# Recognition of a DUF6881 domain-containing protein by a nanobody

Target sequence: MKYIKVHWDHLFDDEPTELYSEIDDSRYEVRKVEVFSTGELIFSDQSTPKDISTLGELPIPSLNEINKDSQFKAIYIDADEFENVWIKAIKK

Starting nanobody sequence: QVQLVESGGALVQPGGSLRLSCAASGFTVNDYRMSWYRQAPGKEREWVAAIKSGSSQTSYEDSVKGRFTISRDDARNTVYLQMNSLKPEDTAVYYCARYAPGEVYPPDYWGQGTQVTVSS

Folding the sequences together gives this model.
């Protein structure tokens, strides 16, 4: 598993400003936490109903490709950093 | 067949204005997040502006805020970029792009681009 944190710079009212993703060896998201400017956390995993899941259905591009887009700043993070934000999200 | 066709690029003097069009076929533009990107000679492609699916909400790269406006005409299935107060640094090929539904990262379809040149 790999773990990524993406900052998304935008002016949309209802899109996250930080995205945390756990991705498998084929680069598909298996867990995700979205962080909103309000501080709200929304989480999704493979058991989340598809009509409310925020998991992407396409493989995540390389961080080099993501970072070419000035909307984004993406880094790899370790599993502990992801788990800390995941635990916060599922506690509500 | 998904297609995006940009038009409206031209040679214009600094301080001038242009309106770019992105005519879409094979899908309904209102259902997708749409963006404009640009690529200047010898530089990497950079994001310029985006418009949210099903909404009038927009977002802009800092250097174009207040000068550029992205919009959508659902009846014509077309996305526009109104560019005002043009500068030589805005010289680039401008590309229209579509994102897959529910996806944040790279666009799944691109147009062929339209050349904008800002020069005296």
């Amino acid at each position: 598993m790999k773990y990524i944190k993406v900052h998304w710079d935008h002016l949309f009212d209802d899109e996250p400003t930080e995205l945390y993703s756990e991705i498998d060896d084929s680069r598909y998201e298996v867990r995700k936490v979205e962080v909103f400017s309000t501080g709200e956390l929304i989480f999704s995993d493979q058991s989340t109903p598809k009509d409310i899941s925020t998991l992407g259905e396409l493989p995540i591009p390389s961080l080099n490709e993501i970072n070419k887009d000035s909307q984004f700043k993406a880094i790899y993070i370790d599993a502990d950093e992801f788990e800390n934000v995941w635990i916060k999200a599922i506690k509500k | 067949q998904v297609q995006l066709v940009e038009s409206g690029g031209a040679l214009v003097q600094p301080g001038g204005s242009l309106r770019l069009s992105c005519a879409a076929s094979g899908f309904t533009v209102n259902d997708y997040r749409m963006s404009w990107y640009r690529q200047a000679p010898g530089k990497e492609r950079e994001w310029v502006a985006a418009i949210k699916s099903g909404s009038s909400q927009t977002s802009y790269e800092d250097s174009v805020k207040g000068r550029f406006t992205i919009s959508r005409d659902d009846a014509r299935n077309t996305v526009y970029l109104q560019m005002n107060s043009l500068k030589p640094e805005d010289t680039a090929v401008y590309y229209c792009a579509r994102y897959a539904p529910g996806e944040v990262y790279p666009p799944d379809y691109w147009g062929q681009g339209t050349q904008v040149t800002v020069s005296s």

The target was a DUF6881 domain-containing protein from Enterobacterales. Its site combined hydrophobic strand residues (V6, W8, L19, F72), an acidic loop from D9 to E15 bearing F12, a loop stretch from T54 to P61, and an edge formed by I66 and K68 to Q71.

In the starting binder, CDR2 residues K52, Q57 and S59 met the acidic loop, and R33 of CDR1 lay against target W8 and F12. CDR3 residues 103 to 106 covered the strands and the second loop stretch, while framework residues Y37, E44 and W47 met the edge. Numbering is sequential along each chain and follows no antibody scheme. Nothing was measured: all structures and effects on binding were computed.

1. The mutation evaluated was S to G at position 59, and the mutant was predicted to bind as tightly as the parent sequence. This CDR2 serine had touched target H10 and F12 and hydrogen-bonded to the L11 backbone. Glycine only grazed F12, suggesting that the serine's contacts were worth little on balance.

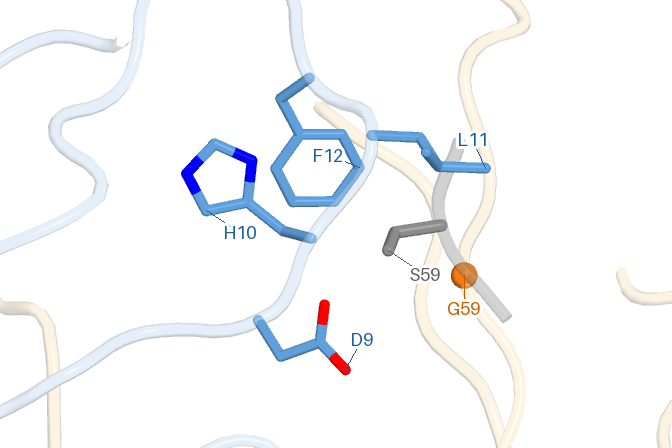
S to G at position 59 beside target D9 to F12, with the old side chain gray, the new orange and target residues blue. Throughout, dashed lines are the polar contacts of just the one model drawn; the description keeps to bonds found in a majority of the models.

2. For the mutant with E to S at position 103, predicted binding strength persisted. The CDR3 glutamate had rested on target G56 and L58 and hydrogen-bonded to the backbone of E57 and L58. Serine made no lasting contact, though binder V104 now reached target L19, perhaps in compensation.

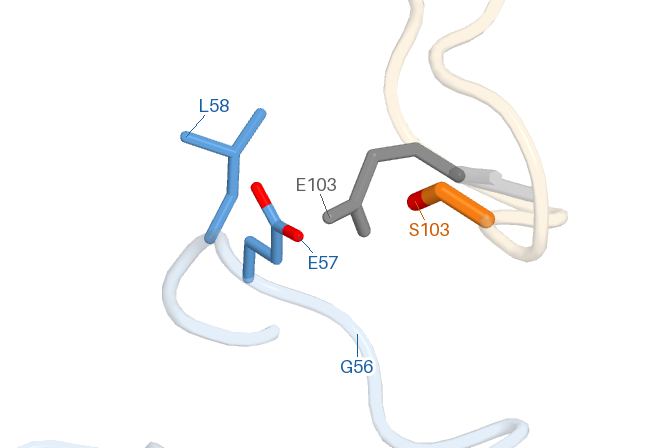
E to S at position 103, with target G56, E57 and L58.

3. Q to V at position 57 was expected to leave the complex as stable as before. Valine kept this CDR2 position against target F12 but had no polar group to hydrogen-bond to the D13 backbone. Binder K52 also lost its salt bridge to target E15, at no evident cost.

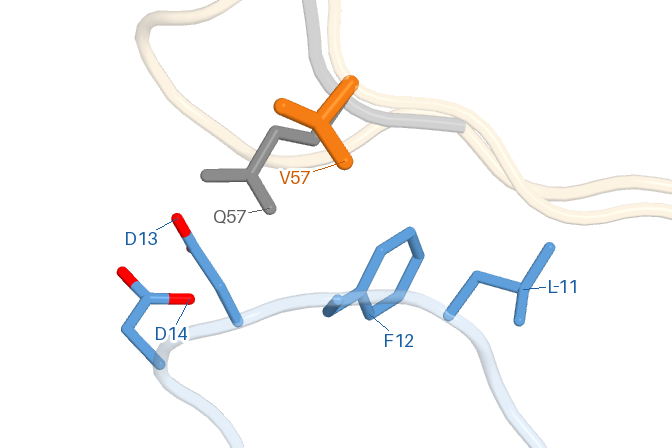
Q to V at position 57, with target L11 to D14.

4. What Q to G at position 57 did to modelled binding was leave it as it was. Glycine gave up target D13 and scarcely reached F12, while binder K65 gained contact with target L11. The glutamine appeared dispensable in this parent sequence.

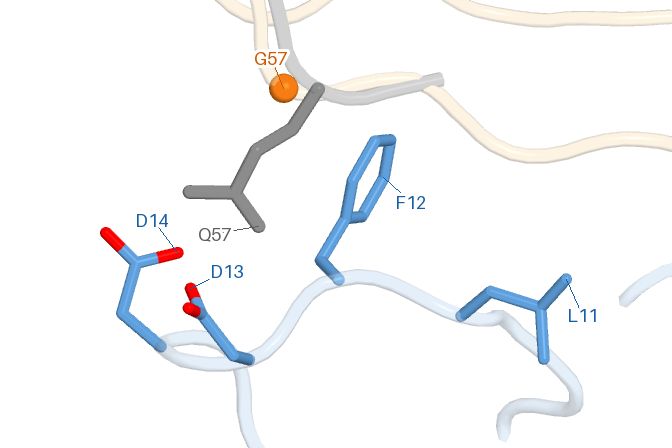
Q to G at position 57, with target L11 to D14.

5. With S to H at position 59 present, the binder's grip was predicted to hold steady. Histidine lay against target H10, L11 and F12 and hydrogen-bonded to the backbone of D9 instead of L11, apparently an even exchange.

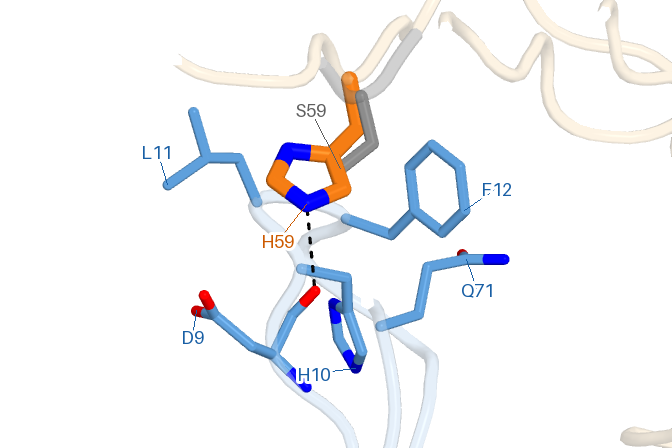
S to H at position 59, with target D9 to F12 and Q71.

6. S to I at position 59 left computed binding level with the parent sequence. Isoleucine retained target H10 and F12 and reached Q71 but, lacking a hydroxyl, lost the bond to the L11 backbone. Added packing may have offset that loss.

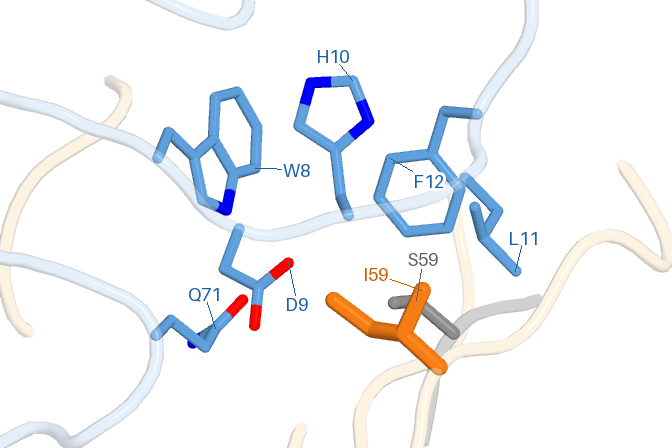
S to I at position 59, with target H10, L11, F12 and Q71.

7. The mutation evaluated was V to L at position 104, and predicted affinity matched that of the parent sequence. Valine sat in CDR3 against target W8 and F72. The longer leucine kept both aromatic partners and extended to L19, but the extra hydrophobic contact brought no evident benefit.

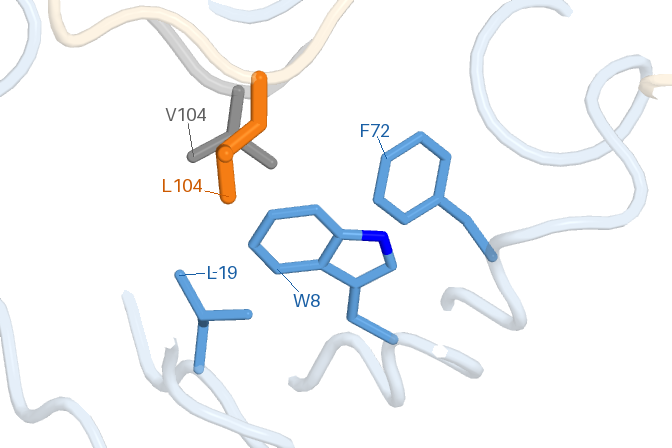
V to L at position 104, with target W8, L19 and F72.

8. For V to R at position 104, modelled binding strength was maintained. Arginine kept target W8 and F72, touched P16 and formed salt bridges with E15 and E34. It also came near the positive target K32, and binder Y105 lost target P61, which may have cancelled the gains.

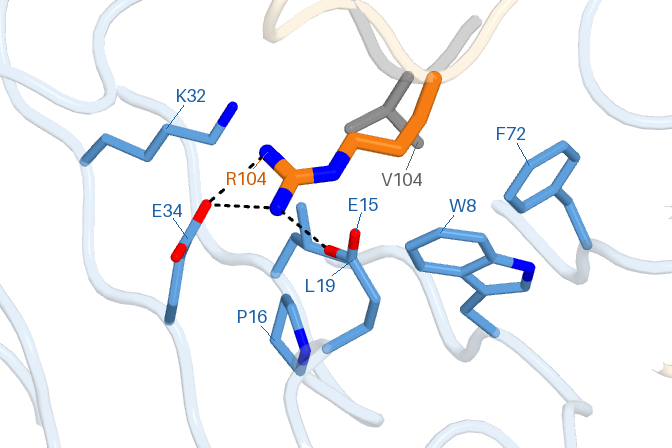
V to R at position 104, with target W8, E15, K32, E34 and F72.

9. Y to R at position 99 was expected to weaken the complex. The CDR3 tyrosine had hydrogen-bonded to target Q71. The mutant could not be placed reliably on the target, so the cause remained uncertain; the ring may have helped support CDR3.

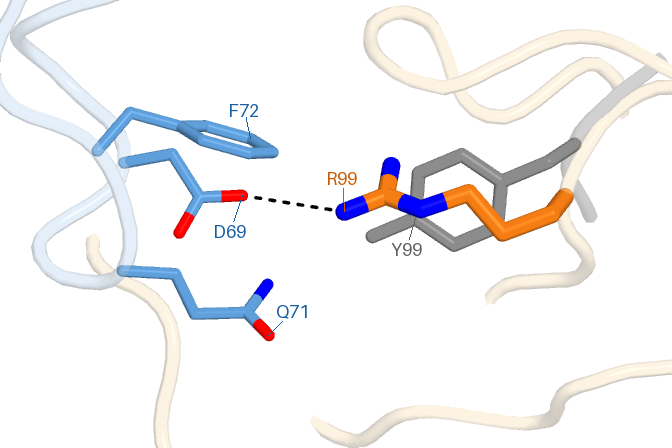
Y to R at position 99, with target D69, Q71 and F72.

10. The predicted effect of N to D at position 30 was to leave binding unchanged. Neither residue made a persistent target contact from this CDR1 position, so the added charge presumably lay too far away to matter.

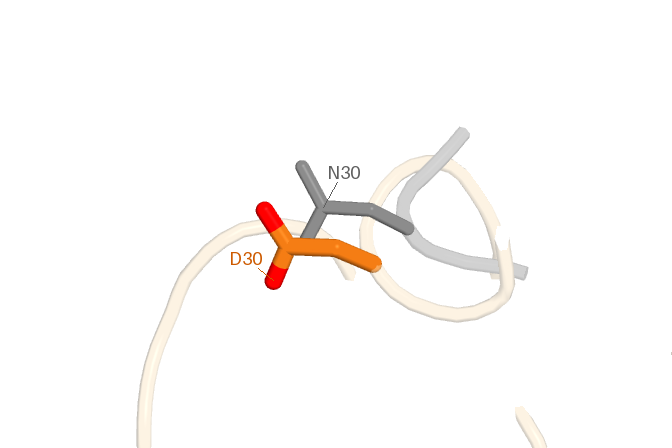
N to D at position 30, with no target residue near enough to draw.

11. Given R to W at position 33, the binder's hold was expected to stay the same. Tryptophan preserved the arginine's packing against target W8 and F12 and added E15, while binder Q57 lost its bond to the target D13 backbone. A positive charge seemed unnecessary here.

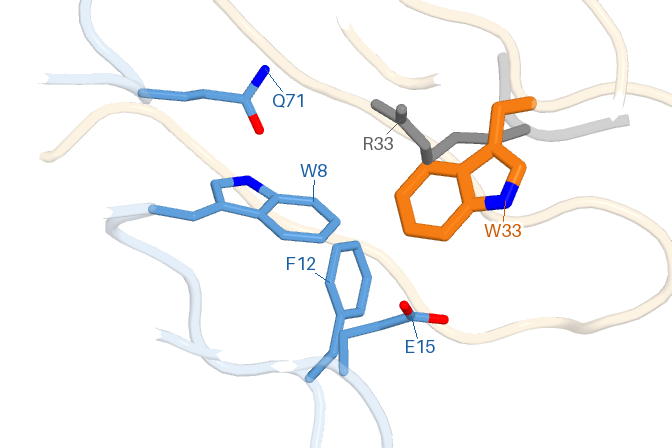
R to W at position 33, with target W8, F12, E15 and Q71.

12. Q to N at position 57 kept computed binding flat against the parent sequence. The shorter amide still touched target F12 but no longer reached D13, a loss tolerated as it had been with valine and glycine. The starting design remained the parent sequence.

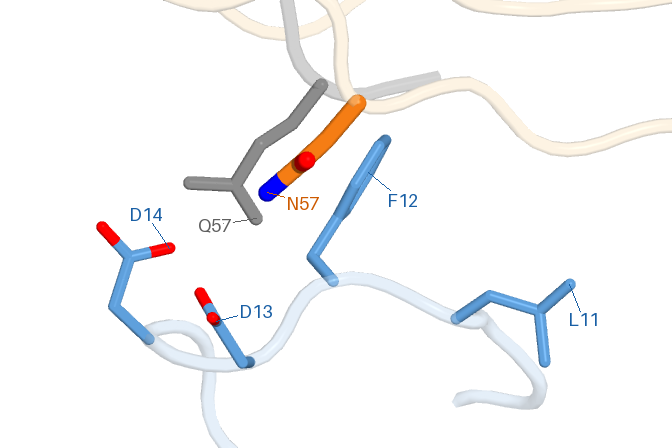
Q to N at position 57, with target L11 to D14.

13. The mutation evaluated was S to D at position 59, and the mutant was predicted to bind more tightly than the parent sequence. Aspartate kept target H10, F12 and the L11 backbone bond, and added packing against L11. No other residue tried here combined that bond with that packing, which may explain the gain; a carboxylate is also a good acceptor for a backbone NH. The mutation was carried forward.

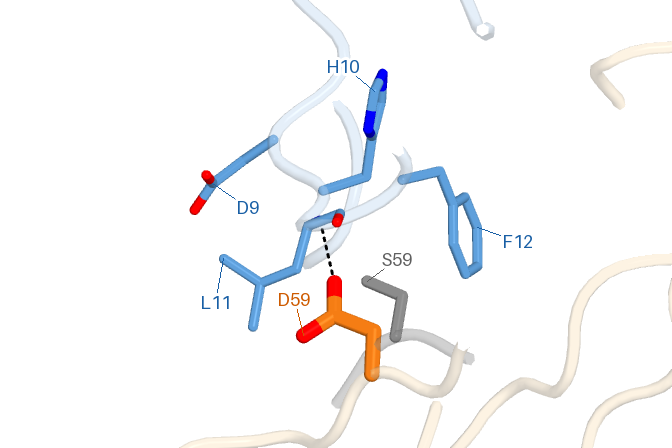
S to D at position 59, with target D9 to F12.

14. For N to S at position 30, predicted binding stayed at the strength of the new parent sequence. Serine, like asparagine, found no stable partner on the target. Binder K52 gained packing against target D14 and E15, without evident benefit.

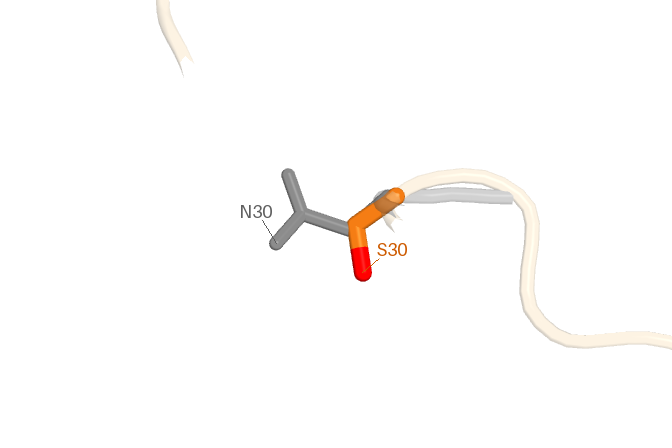
N to S at position 30, with no target residue near enough to draw.

15. Q to W at position 57 was expected to destabilize the complex. In the parent sequence, now carrying D59, glutamine hydrogen-bonded to both the backbone and side chain of target D13. Tryptophan touched F12 and D13 but made neither bond. Since smaller residues had shed the backbone bond harmlessly, the cost may have come from bulk, or from glutamine's greater role alongside D59.

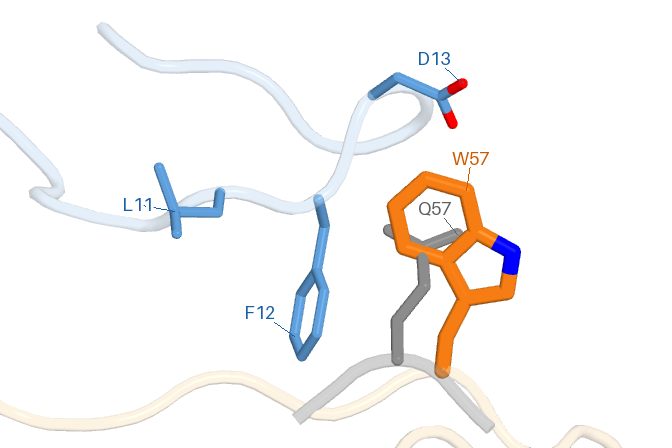
Q to W at position 57, with target L11, F12 and D13.

16. What R to F at position 33 did to predicted binding was preserve it. Arginine in this parent sequence touched only target W8, whereas phenylalanine also reached F12 and E15, as tryptophan had. Binder Y105 lost target I60, possibly offsetting the broader contact.

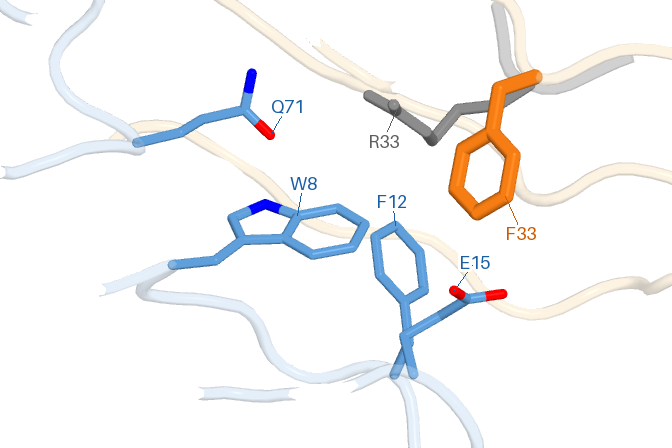
R to F at position 33, with target W8, F12, E15 and Q71.

17. With R to M at position 33 present, the binder's hold was predicted to loosen. Methionine kept target W8 and added F12 but, unlike the rings, missed E15, and binder E103 lost its packing against target L58. Arginine, tryptophan and phenylalanine all offer a flat group, which may suit these aromatic neighbours better than a flexible thioether.

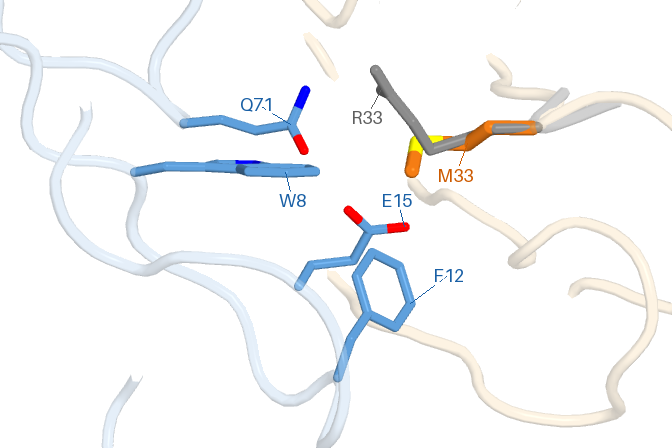
R to M at position 33, with target W8, F12, E15 and Q71.

18. P to V at position 106 put computed binding far above that of the parent sequence, and the mutation was kept. Both CDR3 residues rested on target P61, and the only added contact was binder K52 packing against target D14. The contacts did not explain so large a gain; removing proline's backbone constraint may have let CDR3 settle more favorably.

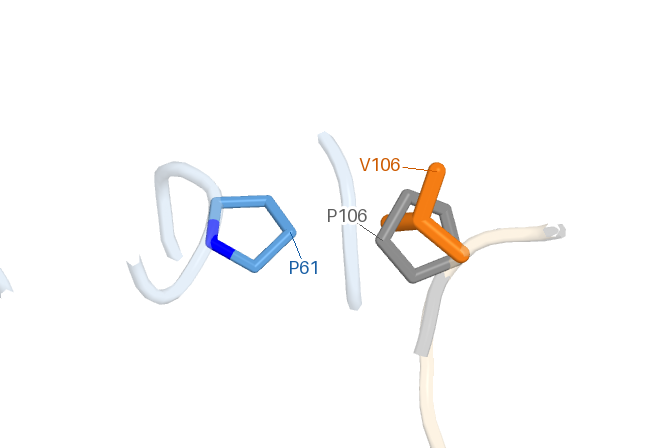
P to V at position 106, with target P61.

The best design combined S to D at position 59 with P to V at position 106. It was predicted to bind far better than the starting nanobody, with a confidently modelled interface.

Final sequence: QVQLVESGGALVQPGGSLRLSCAASGFTVNDYRMSWYRQAPGKEREWVAAIKSGSSQTDYEDSVKGRFTISRDDARNTVYLQMNSLKPEDTAVYYCARYAPGEVYVPDYWGQGTQVTVSS

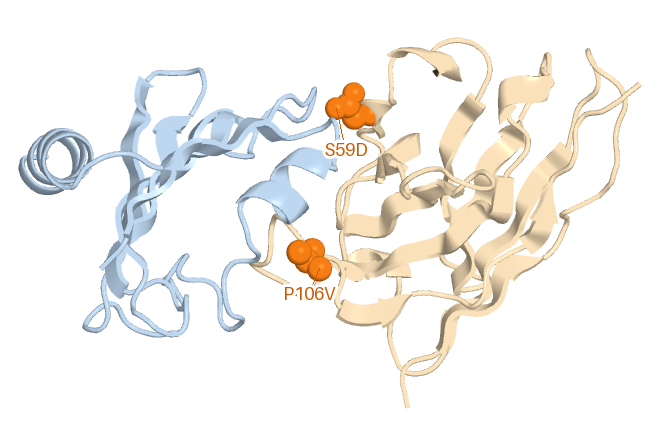
The final complex, with the target pale blue, the binder pale orange and side chains that differ from the start as orange spheres.

The predictions favored a binder that met the target's acidic loop with polar groups and its strands with hydrophobic ones. In CDR2, this meant aspartate at 59 for the target L11 backbone, glutamine at 57 for D13, and the retained lysine at 52 for D14 and E15, all three gathered around target F12. In CDR3, it meant valine rather than proline at 106 against target P61, and a side chain at 104 with enough aliphatic surface for target W8 and F72. Position 33 did equally well with arginine or an aromatic ring against target W8.

Binder Y105 spanned target V6, I60, P61, I66 and F72, and framework Y37, E44 and W47 held the edge at target K68, D69 and Q71, although these binder residues, like K52, were never varied. Positions 30 and 103 tolerated the changes tried, and extra contacts alone seldom improved predicted binding. The predictions disfavored tryptophan at 57, methionine at 33 and, with less structural certainty, arginine in place of tyrosine at 99.